# Fitting a helical minibinder to a PTS sugar transporter subunit

A binder at this site must cover aromatic and aliphatic side chains while accommodating the acidic and basic groups around them. The target is a bacterial PTS sugar transporter subunit IIB, and the binder is a helical protein of 68 residues.

Target sequence: MSGTWQLRIDERLIHGQVVLGCCMSSHVRRMVLLDDTIAASEFEQELYSLGIEPEQNLEFLGVAECAERMQSPPPENTMIVMRSPLVALELVQAGAPVQRICIGGLNYRHGSRRLLDYVHVTPEEEVALRELLAAGIALECRQVPASEGTDLSCLL

Starting binder: SSPEDEAKELLKVAAERAQKMKKNGRSLKEIEEKLKEQFARVLKDLPPDEADRLREAYIEMQRKIEKQ

Predicted structure:
């Protein structure tokens, strides 16, 4: 049976709570780190691979290739992790069929507005999130993948 | 000293060594291998949050060296 794509925005990309959430879920068998710069750099990929265990089934994709791959269901449940709402918008604009995105963490940066203790958005990120909502994409916040979600549209 | 201060010091030492390697004509690939070796060694002893920050700093350092 084919799997599903599960999308997560997390500025820390892949870290211990994301890895633990995938293991505890038992429904996520693969992870994709979505970042154009990392996907083009063997050095950066190696540094991310060293810090992640278990690291088998970790794949690195850029936006264009990820959008193409998403035209078909994955062979098994796969979590795609990306750094920001801007990348998510690029993915959608590249034609990826996105229905739902989980927001796991966006730290405070200068000019950010706090939506939750773990979610802060710049004006540019807020525009991107509103465009994602306008495209019919469900947005929810979960600090860890197993936690109860909060509807982001109510916070914008 | 705090773990954050130690990570900053390790990053400064790594940056100085990488710049010296570049000035001495070492290839980008050689510099990347040295940076990877240094990070892998330190990763074993860092708390997870510090390891995440140091990884990002090593990546930024290599990106700057590549542009020079």
């Amino acid at each position: 049976m084919s799997g599903t794509w599960q999308l997560r925005i997390d500025e820390r990309l892949i870290h211990g709570q994301v890895v633990l959430g995938c293991c505890m879920s038992s429904h996520v068998r693969r992870m994709v780190l979505l970042d154009d710069t990392i996907a083009a750099s063997e050095f950066e990929q190696e540094l991310y691979s060293l810090g992640i265990e278990p690291e088998q089934n970790l794949e690195f994709l850029g936006v264009a290739e990820c959008a193409e791959r998403m035209q078909s269901p994955p062979p098994e449940n796969t979590m795609i992790v990306m750094r920001s709402p801007l990348v998510a918008l690029e993915l959608v604009q590249a034609g990826a069929p996105v229905q739902r995105i989980c927001i796991g963490g966006l730290n405070y940066r200068h000019g950010s507005r706090r939506l939750l203790d773990y979610v802060h958005v710049t004006p540019e990120e807020e525009v991107a999130l509103r465009e994602l909502l306008a495209a019919g994409i469900a947005l929810e916040c979960r600090q860890v993948p197993a936690s109860e979600g909060t509807d982001l549209s109510c916070l914008l | 000293s705090s773990p954050e201060d130690e990570a900053k010091e390790l990053l400064k030492v790594a940056a100085e060594r990488a710049q010296k390697m570049k000035k001495n004509g070492r290839s980008l690939k050689e510099i990347e291998e040295k940076l990877k070796e240094q990070f892998a060694r330190v990763l074993k002893d860092l708390p997870p949050d510090e390891a995440d920050r140091l990884r990002e700093a090593y990546i930024e350092m290599q990106r700057k060296i590549e542009k020079q």

All structures and binding effects here are model predictions, and experiments might show otherwise. Each trial makes substitutions in the binder and is compared with the reference, the best design so far, which is initially the starting binder.

## Trial 1: D5A/R41E/Q62M

D5 in helix 1 and R41 in helix 2 make no lasting contact with the target, while Q62 in helix 3 rests against target F43. For D5A/R41E/Q62M, the predicted strength of binding shrinks sharply. The variant cannot be placed reliably, and no single substitution can be held responsible.

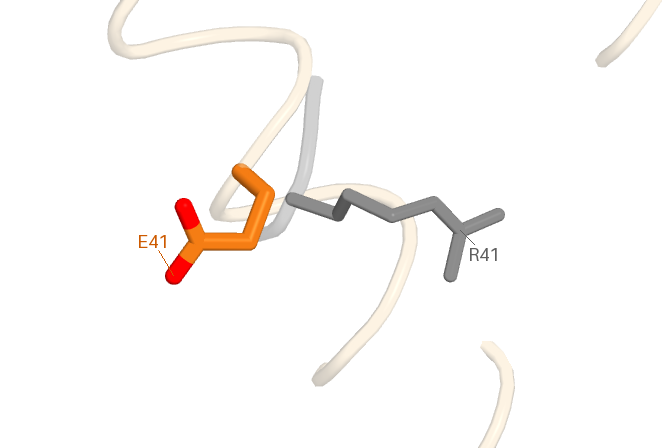
R41E overlaid on the reference pose, with the old side chain gray and the new one orange; target residues, blue in these close-ups, are too distant to appear. Each close-up shows one of several predicted models, with close polar atoms joined by dashes; the discussion ignores those that don't recur across predictions.

## Trial 2: E56R/Y58A/R63N

In helix 3, E56 hydrogen-bonds to target Y48 and pairs with target R83. Y58 grazes target F43 and L47, while R63 touches target T37 and forms a salt bridge with E44. Once E56R/Y58A/R63N is introduced, the design becomes a far weaker binder in the model, with no dependable placement. Losing the charge pairs is a plausible cause, although the individual effects are not separated.

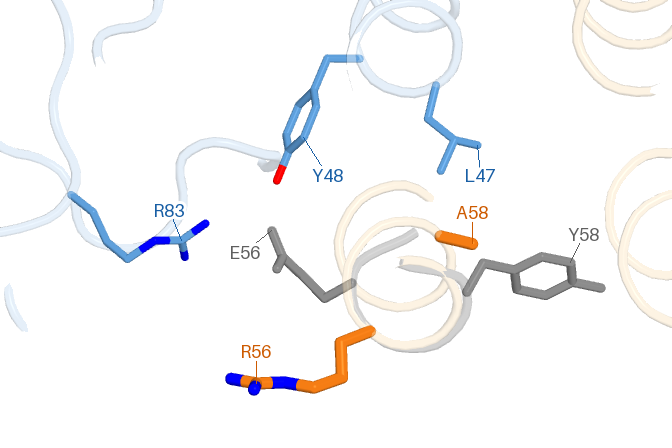
E56R and Y58A with target L47, Y48 and R83.

## Trial 3: R63N

R63N alone alters the arginine that reaches target T37 and E44. In simulations of the complex, the variant binds much less favorably than the reference, and its position is uncertain. Asparagine is short and neutral, so it probably cannot replace arginine's pairing with the glutamate.

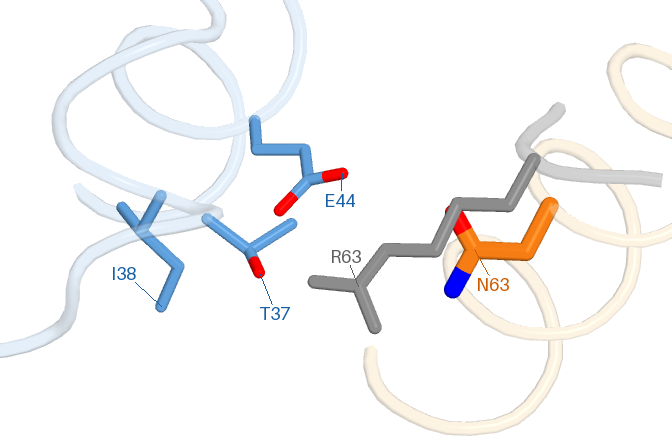
R63N overlaid on the reference pose, with target T37, I38 and E44.

## Trial 4: L35V/A40L/I59K

In helix 2, L35 lies against target F43 and A40 just brushes target L50. I59 in helix 3 meets target E44 and Y48. Between L35V/A40L/I59K and the reference, predicted binding gives the reference a large advantage. No trustworthy complex emerges. Lysine might pair with E44, but burying its charge could be costly, and either accompanying substitution may also contribute.

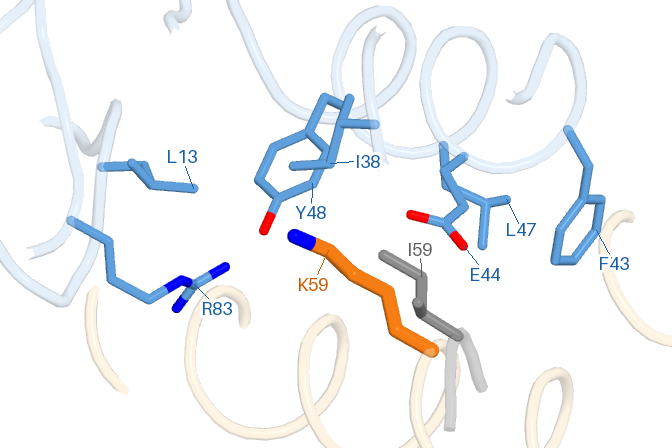
I59K overlaid on the reference pose, with target residues including F43, E44, L47 and Y48.

## Trial 5: K36I/E56Y/R63N

K36 in helix 2 lies along target E46 and L47, forming a salt bridge with the former. E56 and R63 pair with target R83 and E44, respectively. With K36I/E56Y/R63N introduced, computed affinity falls steeply and the binding geometry is unresolved. Each substitution removes a paired charge, but R63N is already damaging alone, so little can be inferred about the others.

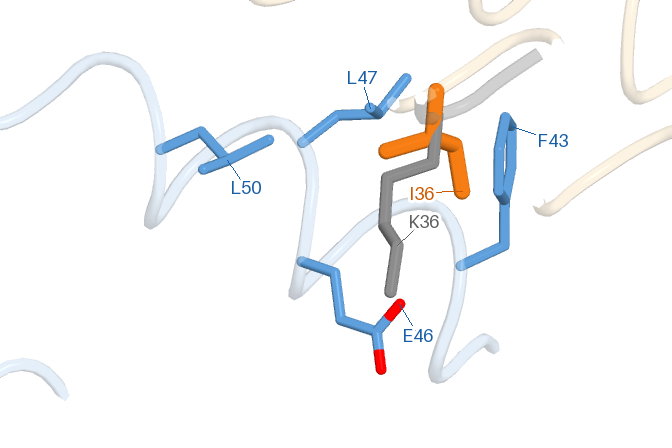
K36I overlaid on the reference pose, with target F43, E46, L47 and L50.

## Trial 6: Q19R/E56D/Q62M

Q19 in helix 1 has no persistent target contact. E56 engages target Y48 and R83, and Q62 touches target F43. For Q19R/E56D/Q62M, modelled binding strength drops greatly, leaving no reliable arrangement. Aspartate keeps the charge at position 56 but may be too short to reach its partners, a possibility this combination does not isolate.

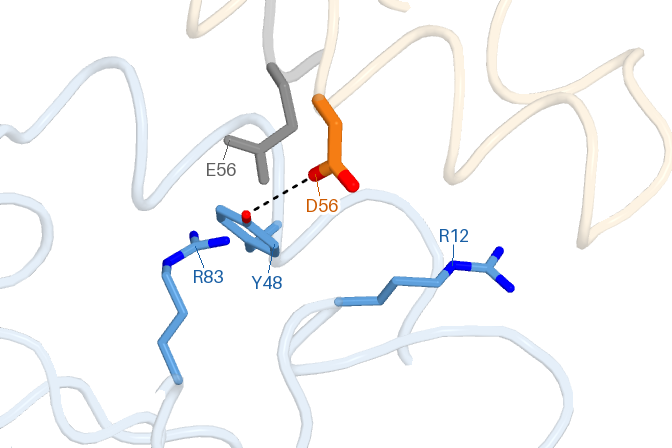
E56D with target R12, Y48 and R83.

## Trial 7: E32L

E32 in helix 2 rests against the ring of target F43. Once E32L is introduced, the design is expected to bind far more weakly, and the model cannot settle its position. Leucine would seem a natural neighbor for phenylalanine, so the known contacts do not explain this result.

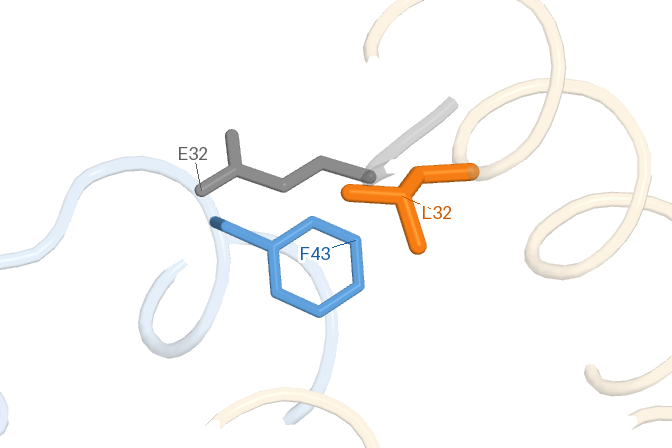
E32L with target F43.

## Trial 8: L35V

L35V alone shortens another neighbor of target F43. In simulations, the variant binds far less favorably than the reference and lacks a well-defined placement. Valine branches close to the backbone and suits helices less well than leucine, so it may both miss the ring and weaken helix 2. This substitution could suffice to explain trial 4.

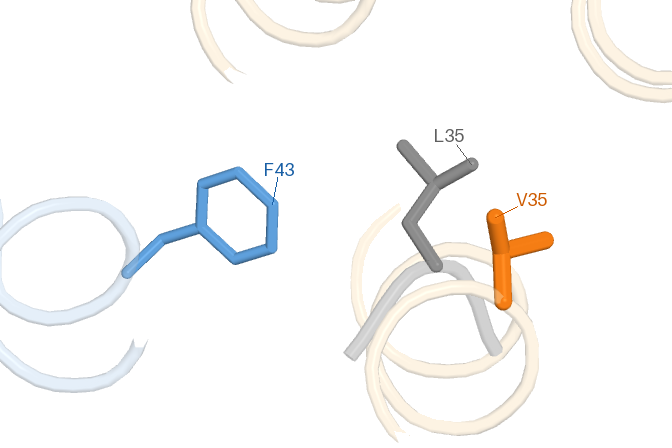
L35V overlaid on the reference pose, with target F43.

## Trial 9: R55F

R55 in helix 3 lies across target L47 and Y48 and hydrogen-bonds to the L47 backbone. Comparing R55F with the reference, predicted binding strongly favors the reference. The variant's contacts cannot be established. Phenylalanine supplies nonpolar surface but cannot donate the hydrogen bond, and its rigid ring may fit poorly where arginine can bend.

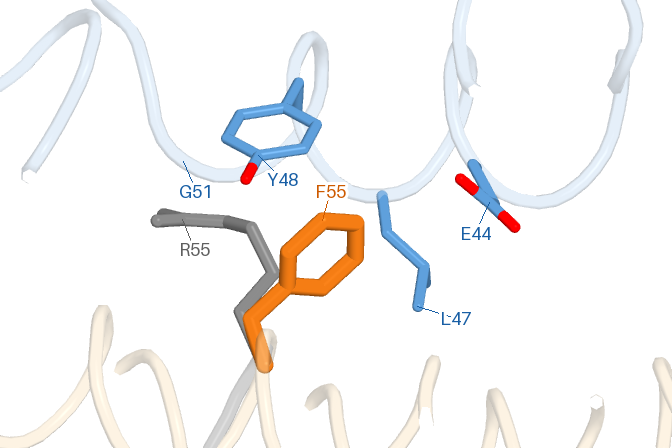
R55F overlaid on the reference pose, with target E44, L47, Y48 and G51.

## Trial 10: K36N

K36N replaces the lysine that touches target L47 and pairs with target E46. With K36N introduced, expected affinity falls markedly, and no convincing complex forms. The position probably benefits from a long carbon chain ending in a positive charge, a combination that neither asparagine nor the earlier isoleucine offers.

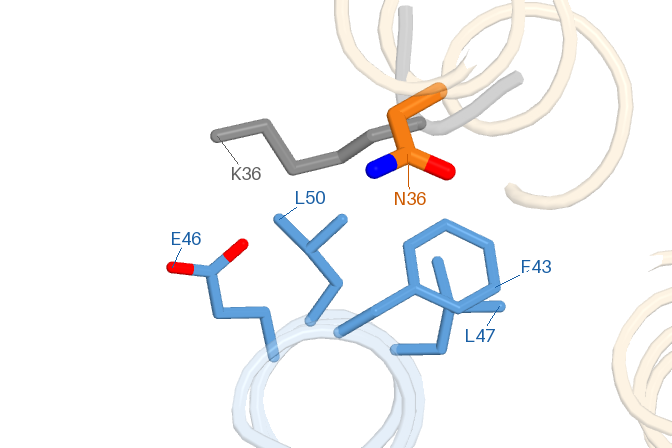
K36N overlaid on the reference pose, with target F43, E46, L47 and L50.

## Trial 11: I59M

I59 sits against target E44 and Y48. For I59M, the computed strength of binding shrinks substantially, and the binder's placement is doubtful. Methionine is also nonpolar, which suggests that shape matters here. Like the lysine tried earlier, it is longer and more flexible than isoleucine.

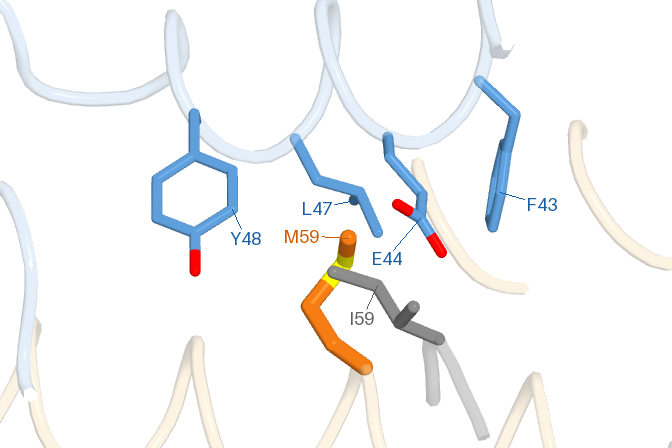
I59M with target F43, E44, L47 and Y48.

## Trial 12: E32F/L35V/R63Y

E32 and L35 both meet target F43, while R63 contacts target T37 and E44. Once E32F/L35V/R63Y is introduced, the design becomes a much weaker binder in the prediction, with no secure position on the target. Tyrosine forfeits the salt bridge, but L35V is harmful alone, so the effects of the new rings remain unknown.

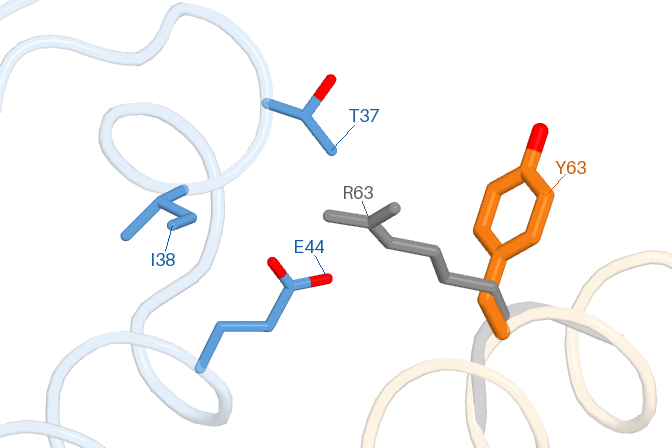
R63Y overlaid on the reference pose, with target T37, I38 and E44.

## Trial 13: E56S

E56S alone changes the partner of target Y48 and R83. In simulations, the variant binds much less favorably than the reference and cannot be positioned with confidence. Serine is short and uncharged. Together with the arginine, tyrosine and aspartate variants, this suggests a need for both the reach and the negative charge of glutamate.

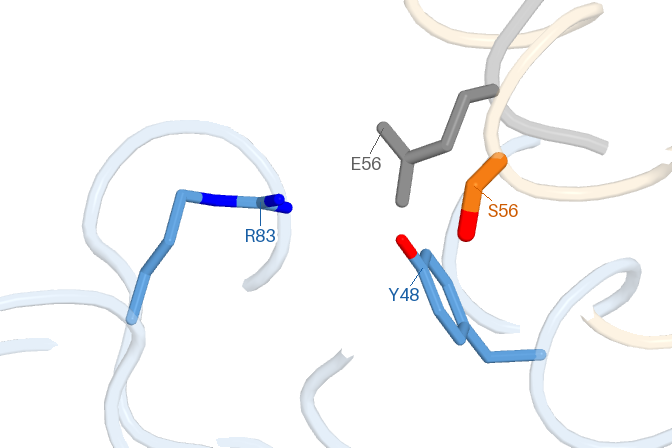
E56S with target Y48 and R83.

## Trial 14: A51G

A51 in helix 3 makes no sustained contact with the target. Between A51G and the reference, the advantage in predicted binding goes to the variant, which becomes the new reference. The glycine makes no sustained contact either, so direct interactions do not explain the gain. Added backbone freedom might let neighboring residues sit more comfortably.

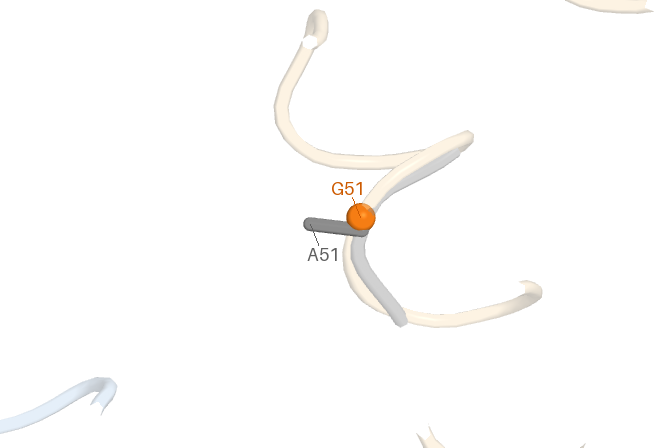
A51G, with no target residue near enough to be drawn.

## Trial 15: L35I

L35I, made with A51G retained, replaces the leucine beside target F43 with its isomer. With L35I introduced, modelled affinity falls sharply and the complex is poorly defined. Isoleucine matches leucine in size but shares valine's branching near the backbone, so shape or helix preference probably matters more than bulk.

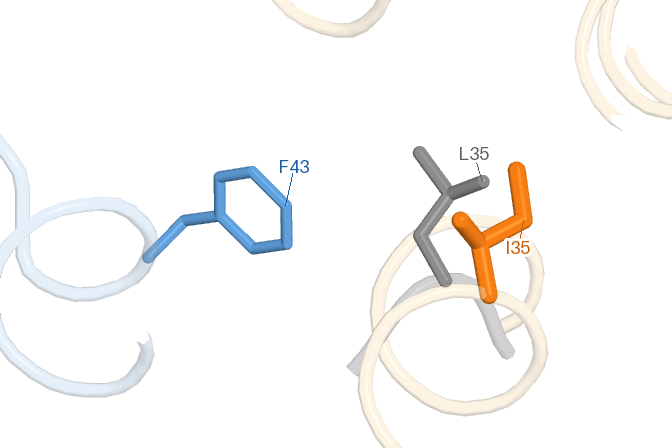
L35I overlaid on the reference pose, with target F43.

## Trial 16: F39Y/D45T/Q62M

In helix 2 of the reference, F39 contacts target L47 and L50, while D45 has no stable target partner. Q62 touches target F43. For F39Y/D45T/Q62M, the predicted strength of binding grows, and all three substitutions are carried forward.

Y39 keeps the contact with target L47 but not L50, T45 has no stable partner, and M62 lies against target F43. Elsewhere, binder R55 moves its hydrogen bond from the backbone of target L47 to that of I14. Binder A40 loses contact with target L50, binder D52 loses its salt bridge with target R12, and binder R53 approaches that same arginine despite their like charges.

Methionine may suit the F43 ring better than glutamine does. However, Q62M also appears in the much weaker predicted binders of trials 1 and 6, and no substitution here can be credited individually.

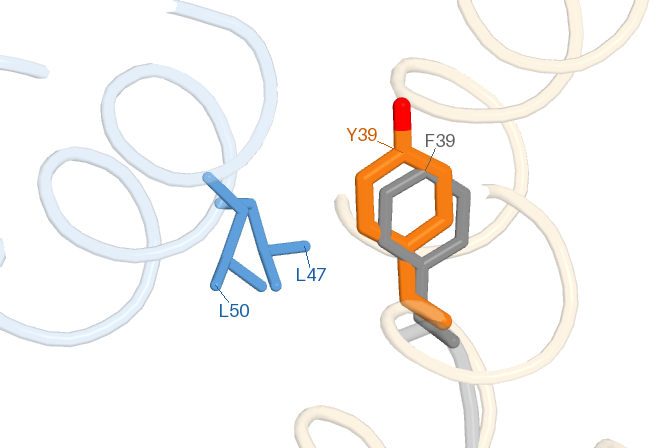
F39Y with target L47 and L50.

## What the target asks of a binder

The best design overall carries F39Y/D45T/A51G/Q62M. It is predicted to bind far better than the starting binder, with a confidently modelled interface.

Final binder: SSPEDEAKELLKVAAERAQKMKKNGRSLKEIEEKLKEQYARVLKTLPPDEGDRLREAYIEMMRKIEKQ

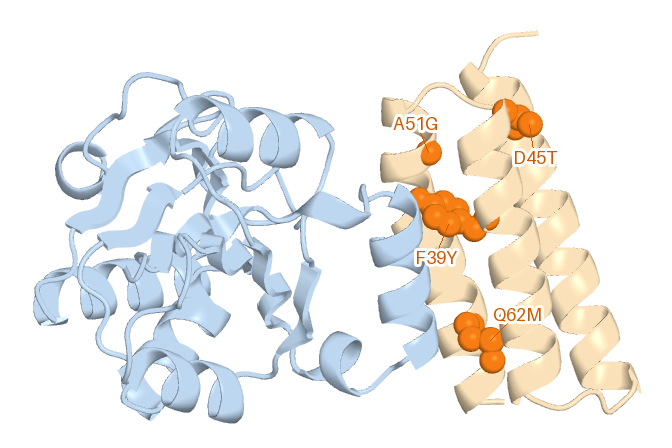
The final complex, with the target pale blue, the binder pale orange and side chains that differ from the start shown as orange spheres.

The predictions favor close-fitting cover of target F43, L47, Y48 and L50 by binder helices 2 and 3. Binder E32, L35 and M62 surround F43, binder Y39 and L43 meet L47 and L50, respectively, and binder I59 rests against Y48. Leucine at position 35 and isoleucine at 59 are preferred even to the similar side chains tried.

Around this patch, the predictions favor long, charged side chains: binder K36 for target E46, binder E56 for target Y48 and R83, and binder R63 for target E44. Binder R55 and D52 add hydrogen bonds to the target backbone at I14 and G16. Away from direct contact, glycine is favored over alanine at binder position 51.

The changes to avoid, on these predictions, are short neutral residues at binder positions 36, 56 and 63, branching near the backbone at 35, and methionine at 59. Added hydrophobicity is no safeguard, since E32L and R55F each greatly weaken computed binding.